User: The target is the bacterial large ribosomal subunit protein uL22.
Target sequence: MESRAISRYNRVSARKARLVADVVRGLPVEQAVHALELMPKKAAPIIQKTILAAVANARQKDEAMGMSEADFVISEIIVEEGPTQKRIRARAQGRAFRIRKRTSHIKVTVAAGVETDNAAAGE
Starting nanobody, the first "current lead": QVQLQESGGGLVQAGGSLRLSCKASGILLELHLVTWYRQAPGKERELVALIYVAGGTLTVDSVKGRFTISRDNVQNTVYLEMNNLKPEDTAVYYCNAYLASRRRIYWGQGTQVTVSS

A model of the two together, with the target as the first chain:
């Protein structure tokens, strides 16, 4: 069972967001959330919130009600370029000039069904 | 059959050092995300450090600069080198290995670390 969440028009470049996404791709949700909390990167809280939204979406389904973050892994995380926003900024002596702000879209899929082998764990 | 064996725990004075080992058989740790967790009495298990398949590492702020995770692919072993130990580091330390291709988690039995004042 899989569930998805999307964060669109994030004010972070796709390149920078992809670097953070690569660190957490494929991880269990619990470990990914801890990793993102430790990153002083603009994309980290954005990706964390998107992961948790995907888990919340999964928990809305009857078959997944009562599951926790520990029951999910990040099966897919895709970062796409969004539109480049052009802003006007007044600077120095009333002159205006344009600045470019890159954006990105972040798509997270989480999946349930992590198998835990207790052969060595003793639990 | 898969086994993760933690070793290297024990009793140590504050300020001392220990090196924990997580040796695997039946799986290759180089293909796994390997995480050290710890659990103090009456507390929830908490993540301490991890090493990615590609070799990058991450440590939590409370142990950053004191603990180092590393992997020896020849020995199929992951280490946690713990320096400048404090009484709050006292816990059972667990090795966790995650294989993403199969969504499979393996746990070790844990090794006790006790840091006295």
């Amino acid at each position: 069972m899989e569930s998805r969440a999307i964060s669109r028009y994030n004010r972070v470049s796709a390149r920078k967001a992809r670097l953070v996404a690569d660190v957490v791709r494929g991880l269990p949700v619990e470990q990914a959330v801890h990793a993102l909390e430790l990153m002083p990167k603009k994309a980290a809280p954005i990706i964390q919130k998107t992961i948790l939204a995907a888990v919340a979406n999964a928990r809305q389904k009857d078959e997944a009600m009562g599951m926790s973050e520990a029951d999910f892994v990040i099966s897919e995380i895709i970062v796409e370029e969004g539109p480049t926003q052009k802003r006007i900024r007044a600077r120095a002596q009333g002159r205006a000039f344009r600045i470019r702000k890159r954006t990105s879209h972040i798509k997270v899929t989480v999946a349930a069904g992590v198998e835990t082998d207790n052969a060595a764990a003793g639990e | 059959q898969v086994q993760l064996q933690e070793s290297g725990g024990g009793l140590v004075q504050a300020g001392g050092s220990l090196r924990l080992s997580c040796k695997a058989s039946g799986i290759l740790l180089e293909l796994h995300l390997v995480t050290w967790y710890r659990q103090a009495p009456g507390k929830e298990r908490e993540l301490v450090a991890l090493i990615y398949v590609a070799g990058g590492t991450l440590t939590v702020d409370s142990v950053k600069g004191r603990f180092t995770i590393s992997r020896d692919n020849v020995q199929n072993t992951v280490y946690l080198e713990m320096n400048n130990l404090k009484p709050e580091d006292t816990a059972v330390y667990y090795c966790n290995a995650y294989l993403a291709s199969r969504r499979r988690i393996y746990w070790g039995q844990g090794t006790q670390v006790t840091v006295s004042s």
Every effect on binding described here comes from a computed interface score rather than an experiment, and the structures are computed models too. Residue numbers simply count along each chain as shown. The first trial puts phenylalanine in place of Leu33 and aspartate in place of Ile105. In the lead, Leu33 packs against the target's Leu27 and Gln31. Ile105 packs against the target's Val114 and Thr116, and its backbone hydrogen-bonds with the backbones of Glu115 and Asp117. With both mutations, is binding predicted to be tightened or loosened?

Reply: Loosened, by the look of it. The model gives no trustworthy placement for either new side chain, so new contacts can't be read. One plausible reason is charge: aspartate brings a negative group close to the target's Glu115 and Asp117. The mutations came together, though, so neither can be blamed alone. The lead is unchanged.

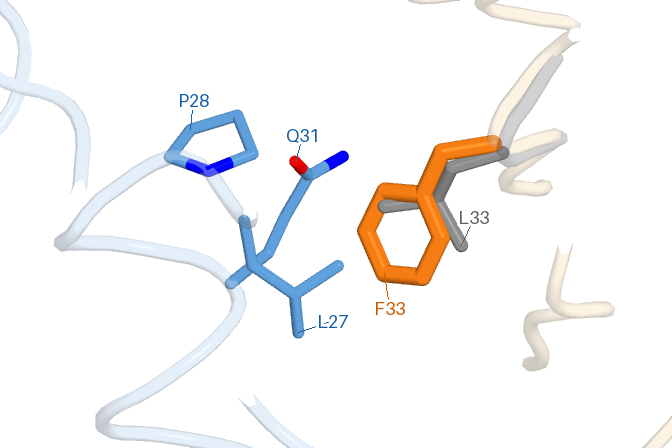
Phenylalanine (orange) in place of the binder's Leu33 (gray), laid onto the earlier design's pose, near the target's Leu27, Pro28 and Gln31 (blue). The close-ups each come from a single predicted structure, whose polar contacts are dashed; the text follows the consensus of the predictions, so the two can differ.

User: Next is lysine in place of Arg103. The arginine packs on the target's Val73, and its backbone pairs with that of Glu115. Assuming this variant were built, would it be expected to beat the current lead at binding the target?

Reply: Probably not; the prediction is that it would fall short. The lysine's position is too uncertain to list contacts. Since lysine keeps the positive charge, charge alone doesn't seem to be enough here. Arginine's broader, flatter head group may simply cover this surface better. Arg103 stays.

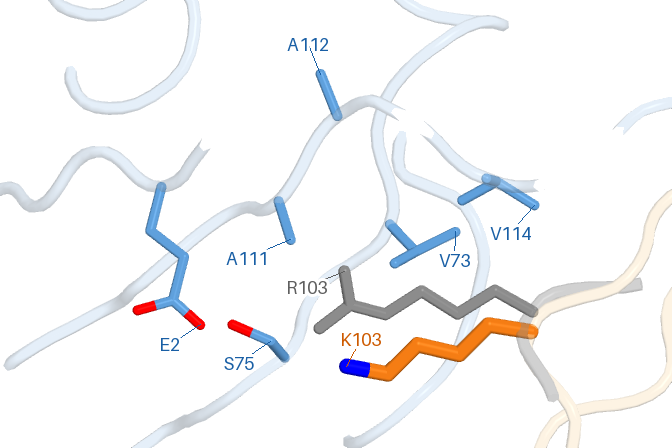
Lysine in place of the binder's Arg103, with the target's Glu2, Val73, Ser75 and Val114 among the residues drawn.

User: Now threonine in place of Ile105, together with asparagine in place of Tyr106. Ile105 has the contacts already described, and Tyr106 packs on the target's Asp117. Does this variant lose predicted affinity for the target?

Reply: No, it is predicted to gain affinity, by a plain margin. Thr105 keeps everything Ile105 had: the packing on Val114 and Thr116, and the backbone pairing with Glu115 and Asp117. Asn106 makes only light contact with Asp117 and Asn118. Elsewhere, the binder's Leu50 now packs on Gln31 and Tyr98 on Val114, while Tyr98 loses a hydrogen bond to the backbone of Gly26 and Arg104 loses its packing on Glu115. That mixed tally doesn't explain the gain, and the trial can't divide it between the two mutations. Both are carried forward in the new lead.

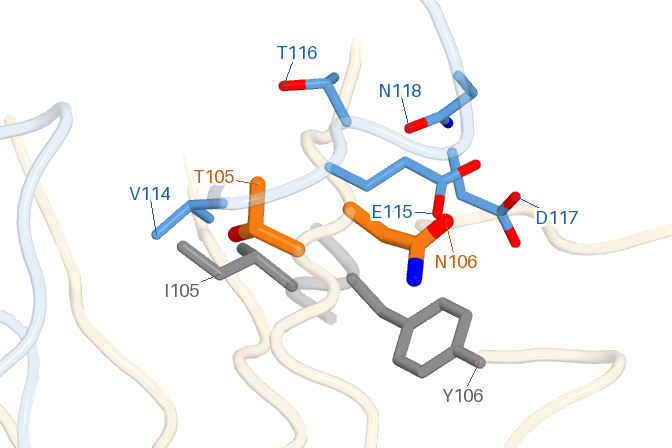
Threonine in place of the binder's Ile105 and asparagine in place of Tyr106, near the target's Val114, Glu115, Thr116, Asp117 and Asn118.

User: On that lead, histidine goes in place of Leu50 and lysine in place of Arg104. Leu50 packs on the target's Gln31. Arg104 forms a salt bridge with Glu115 and packs on Asp117. Is predicted binding tightened or loosened?

Reply: Loosened, by the look of it, and by a lot. Neither new residue is placed reliably. Lysine could still offer a positive charge to the acidic pair, so lost charge is not an obvious culprit, and the two mutations can't be separated. The lead keeps Leu50 and Arg104.

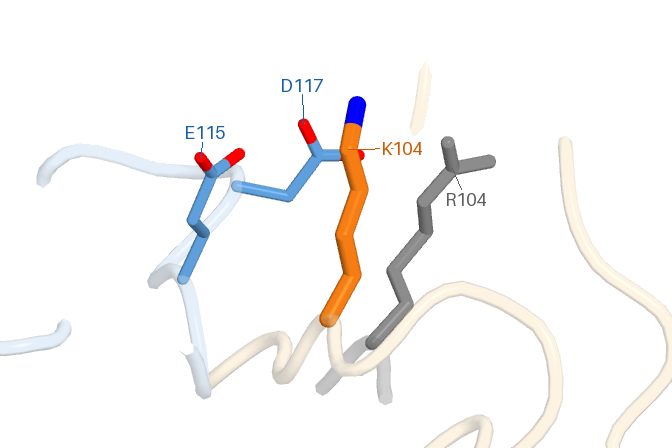
Lysine in place of the binder's Arg104, near the target's Glu115 and Asp117.

User: What about serine in place of the binder's own Glu30, plus tyrosine in place of Asn106? Glu30 has no steady contact with the target, and Asn106 only lightly meets Asp117 and Asn118. Would this variant be expected to beat the current lead?

Reply: Probably not; the prediction has them about even. Ser30 also makes no steady contact. Tyr106 packs on Asp117 again, but Tyr98 loses its packing on Val114, and Trp107 loses a hydrogen bond from its backbone to Asn118. These changes may roughly cancel. The result also hints that Asn106 was not the main source of the earlier gain, although the serine could be masking something. The lead stays as it was, with Glu30 and Asn106.

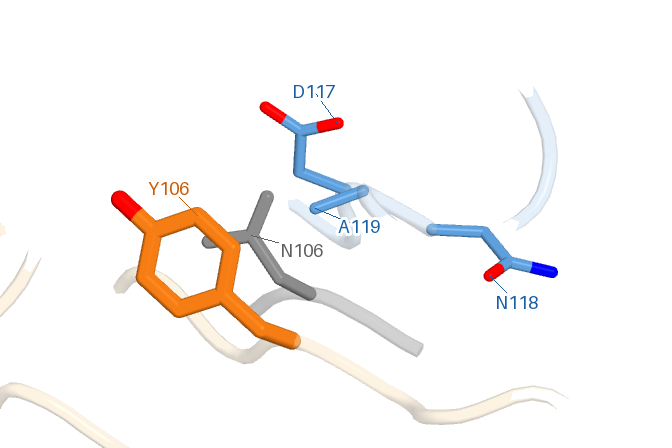
Tyrosine in place of the binder's Asn106, near the target's Asp117, Asn118 and Ala119.

User: Position 50 again, this time alone: tyrosine in place of Leu50, which packs on the target's Gln31. Does the variant lose predicted affinity?

Reply: No, it is predicted to gain affinity, and the gain is large. Tyr50's side chain hydrogen-bonds to the backbone of Gln31 and Ala35. The residue also hydrogen-bonds with His34 and packs on Gln31 and His34. Nearby, Leu47 gains packing on the target's Glu30, and Thr59 gains a backbone hydrogen bond to His34, while Tyr37 loses its contacts with that same Glu30. The likely reason is that tyrosine pairs an aromatic ring with a polar hydroxyl, where leucine offers only a greasy surface. As a single mutation, it earns the credit outright. Tyr50 joins the lead.

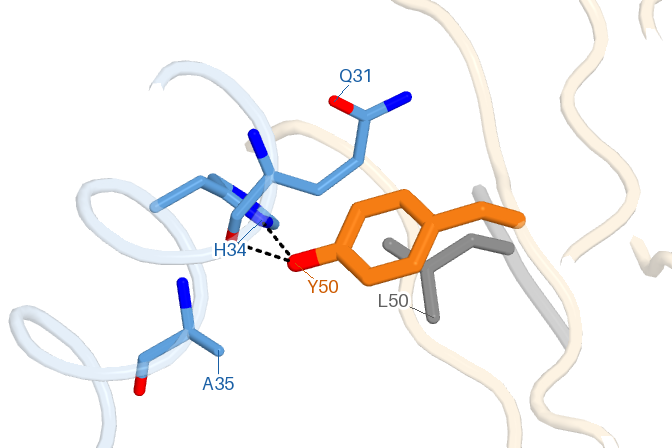
Tyrosine in place of the binder's Leu50, near the target's Gln31, His34 and Ala35.

User: Then phenylalanine in place of Tyr52, which packs on the target's Leu27. Is predicted binding tightened or loosened?

Reply: Loosened, by the look of it. Yet Phe52 still packs on Leu27 and adds Val23, and Tyr50 picks up Ala35. On the other side, Thr59 loses its backbone hydrogen bond to His34 and Val60 its packing there. Only a hydroxyl was removed, and the contacts don't settle why that should cost binding. Tyr52 stays in the lead.

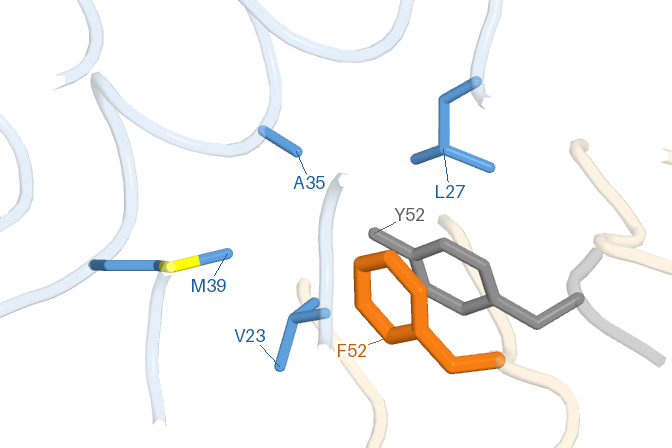
Phenylalanine in place of the binder's Tyr52, near the target's Val23, Leu27, Ala35 and Met39.

User: Next, threonine in place of Tyr98 and glycine in place of Arg104. Tyr98 packs on the target's Pro28, Val73 and Val114. Arg104 has salt bridges with Glu115 and Asp117 and packs on Asp117. Would this variant be expected to beat the current lead?

Reply: Probably not; it is predicted to fall far short. No dependable pose emerges for either residue. Both replacements are much smaller, and glycine also removes the positive charge facing two acids, which may be why. How the damage divides is unknown. The lead is unchanged.

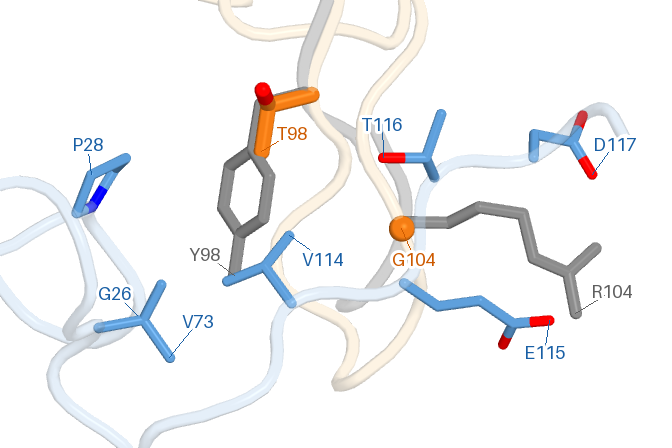
Threonine in place of the binder's Tyr98 and glycine in place of Arg104, laid onto the earlier design's pose near the target's Pro28, Val73, Val114, Glu115 and Asp117.

User: Suppose instead leucine goes in place of Tyr98 and glutamate in place of Thr105. Tyr98 has the packing just described. Thr105 packs on the target's Val114 and Thr116 and pairs through its backbone with Glu115 and Asp117. Does the variant lose predicted affinity?

Reply: Yes, affinity is predicted to be lost, and heavily. The new side chains can't be located with confidence. Glutamate would put a negative charge near Glu115 and Asp117, a likely source of repulsion, but the loss of the tyrosine ring could matter as well. Tyr98 and Thr105 remain.

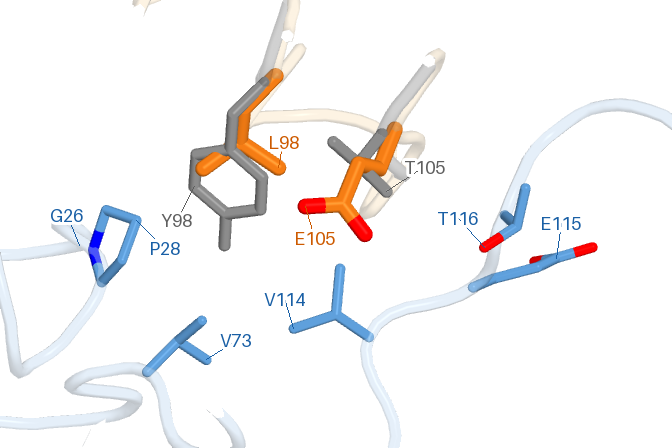
Leucine in place of the binder's Tyr98 and glutamate in place of Thr105, laid onto the earlier design's pose near the target's Pro28, Val73, Val114, Glu115 and Thr116.

User: Now a single mutation, asparagine in place of Leu58, which packs on the target's Ala35 and Leu38. Is predicted binding tightened or loosened?

Reply: Loosened, by the look of it, and severely. It is tempting to blame a polar side chain facing a greasy patch, but the model shows no reliable contacts for Asn58, so the cause stays open. Strictly, the result covers asparagine among this lead's other residues. Leu58 is kept.

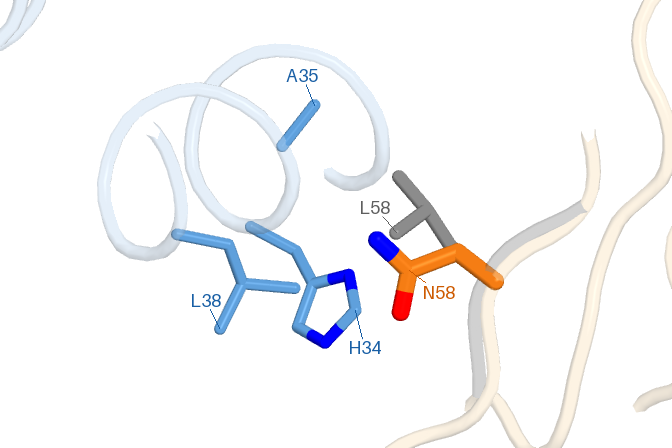
Asparagine in place of the binder's Leu58, laid onto the earlier design's pose near the target's His34, Ala35 and Leu38.

User: Another single mutation: aspartate in place of Asn106, which packs on the target's Asp117. Would it be expected to beat the current lead?

Reply: Probably not; it is predicted to fall well short. The pose is too uncertain to read contacts from. Asparagine and aspartate are nearly the same size, so the added negative charge beside Asp117 is the likely problem. Asn106 stays.

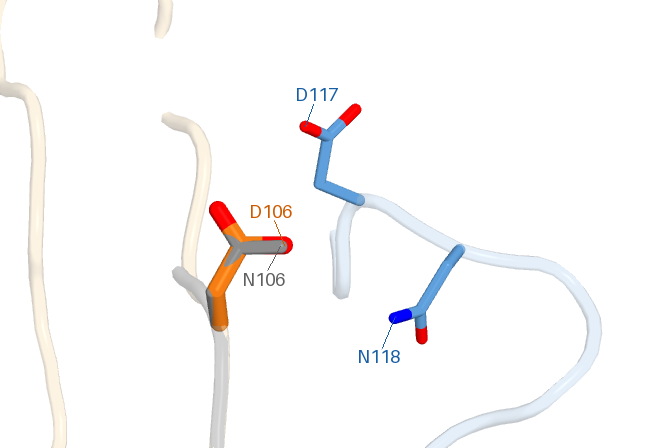
Aspartate in place of the binder's Asn106, laid onto the earlier design's pose near the target's Asp117 and Asn118.

User: Next come leucine in place of Tyr50 and isoleucine in place of Arg103. Tyr50 has its hydrogen bonds and packing around Gln31, His34 and Ala35. Arg103 now has a salt bridge with the target's Glu2, packs on Val73 and pairs through its backbone with Glu115. Does the variant lose predicted affinity?

Reply: Yes, a large loss is predicted. Neither residue settles into a credible position. Leucine at 50 simply undoes the earlier tyrosine mutation, so it should account for a large loss by itself. Isoleucine can't replace arginine's charge near Glu2, but how much that adds is unknown. The lead keeps both original residues.

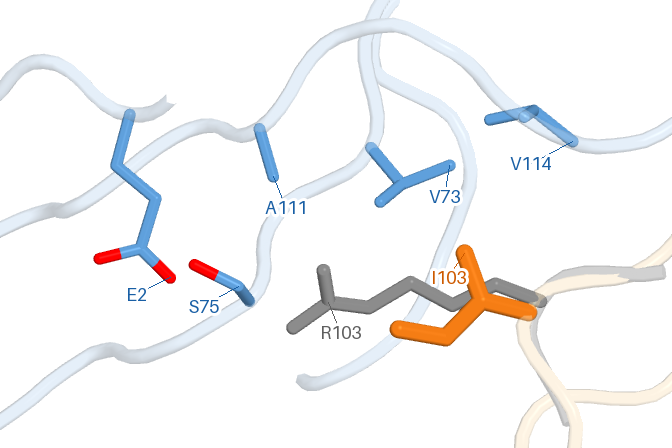
Isoleucine in place of the binder's Arg103, with the target's Glu2, Val73, Ser75 and Val114 among the residues drawn.

User: And methionine in place of Leu58 with alanine in place of Tyr98? Leu58 packs on the target's Ala35 and Leu38, and Tyr98 on Pro28, Val73 and Val114. Is predicted binding tightened or loosened?

Reply: Loosened, by the look of it, and by a wide margin. Again, no firm contacts can be read. Methionine is still greasy, whereas alanine strips away an entire aromatic ring, so the change at 98 is the easier one to suspect. The trial doesn't prove it. The lead is unchanged.

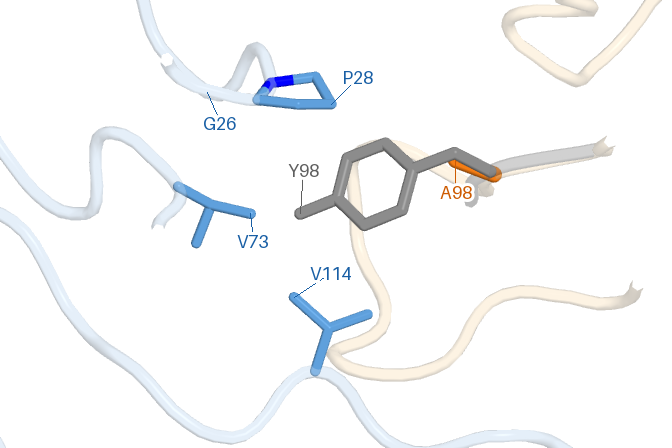
Alanine in place of the binder's Tyr98, laid onto the earlier design's pose near the target's Gly26, Pro28, Val73 and Val114.

User: Two earlier mutations can be combined: phenylalanine in place of Tyr52 and asparagine in place of Leu58. Tyr52 packs on the target's Leu27, and Leu58 on Ala35 and Leu38. Would this variant be expected to beat the current lead?

Reply: Most likely, yes, by a plain margin, even though each mutation alone was predicted to be worse on this same lead. Phe52 still packs on Leu27, Asn58 packs on Leu38, and Tyr50 gains Ala35. Thr59's backbone hydrogen bond to His34 and Arg104's salt bridge with Asp117 disappear. The contacts don't explain the reversal, but it shows that mutational effects need not add up. Both mutations are carried forward as a pair.

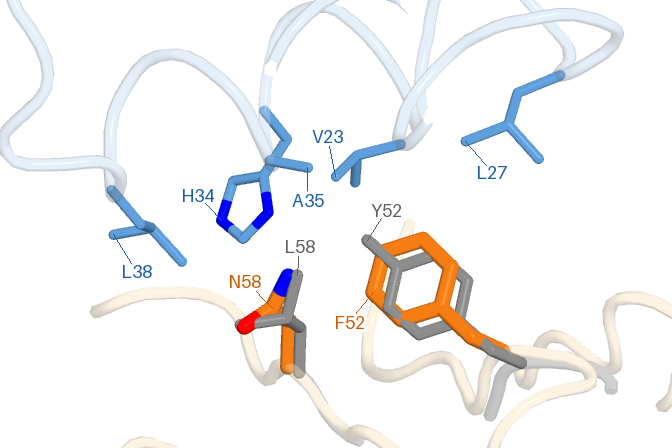
Phenylalanine in place of the binder's Tyr52 and asparagine in place of Leu58, near the target's Val23, Leu27, His34, Ala35 and Leu38.

User: On this lead, threonine goes in place of Leu33 and glutamine in place of Tyr50. Leu33 packs on the target's Pro28 and Gln31. Tyr50 hydrogen-bonds with His34 and the backbones of Gln31 and Ala35, and packs on all three. Does the variant lose predicted affinity?

Reply: Yes, and the predicted loss is large. The model can't place either newcomer convincingly. Glutamine can form hydrogen bonds but has no aromatic ring, which may be what is missed, although the smaller threonine could contribute. Leu33 and Tyr50 stay.

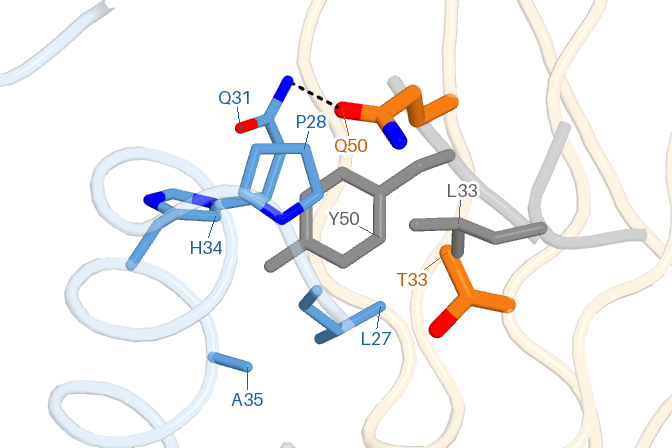
Glutamine in place of the binder's Tyr50 and threonine in place of Leu33, near the target's Leu27, Pro28, Gln31, His34 and Ala35.

User: Now asparagine in place of Thr59 and leucine in place of Ala100. Thr59 lightly touches the target's His34, and Ala100 packs on Gly26. Is predicted binding tightened or loosened?

Reply: Loosened, by the look of it, and strongly. Asn59 has no steady contact. Leu100 packs on Pro28 instead of Gly26, and the whole binder shifts. Tyr50 loses Ala35, Val60 loses His34 and Tyr98 loses Leu27. The bulkier leucine may have forced that shift, though the paired mutation leaves some doubt. The lead is unchanged.

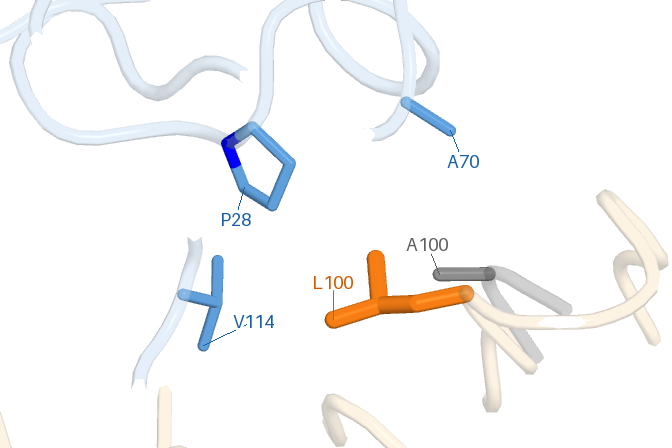
Leucine in place of the binder's Ala100, with the old binder laid onto the new pose, near the target's Pro28, Ala70 and Val114.

User: Which design leads after all of these, and what does the target want from a binder?

Reply: The best is the lead from the paired mutation at 52 and 58. It carries Tyr50, Phe52, Asn58, Thr105 and Asn106, and is predicted to bind far better than the starting nanobody.
Final sequence: QVQLQESGGGLVQAGGSLRLSCKASGILLELHLVTWYRQAPGKERELVAYIFVAGGTNTVDSVKGRFTISRDNVQNTVYLEMNNLKPEDTAVYYCNAYLASRRRTNWGQGTQVTVSS

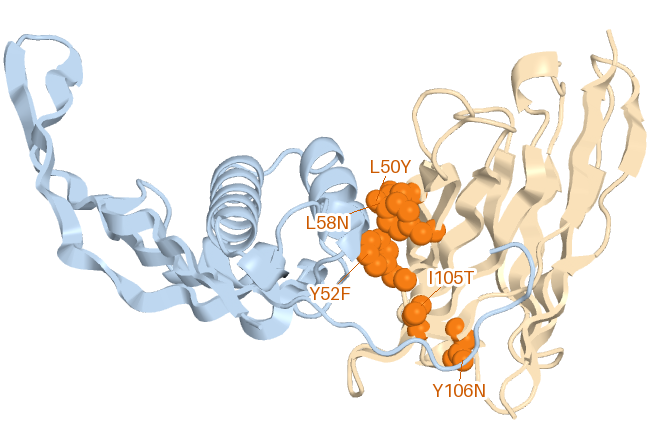
The whole final complex, with the target in pale blue, the binder in pale orange and the side chains that differ from the start as orange spheres.

The predictions favor two anchor regions. Against the target's helix around Gln31, His34 and Ala35, they favor tyrosine at binder position 50, which combines a ring with hydrogen bonding. Leucine there is clearly worse, while histidine and glutamine failed only alongside other mutations. Leu33 is best kept, though its replacements were never tested alone.

Against the target's Pro28, Val73 and Val114, the predictions favor Tyr98. Threonine, leucine and alanine all did badly there, always with a partner mutation. Ala100 is probably best left small.

Near the acidic stretch at Glu115 and Asp117, they favor arginine at 103, where lysine alone was worse, and probably at 104. Uncharged threonine suits 105, and asparagine suits 106, where tyrosine looked about equal. Acidic side chains are the thing to avoid: aspartate at 106 was harmful alone, and acids at 105 failed in company.

Phe52 and Asn58 are favored only as a pair, so neighboring positions are worth testing together as well as singly.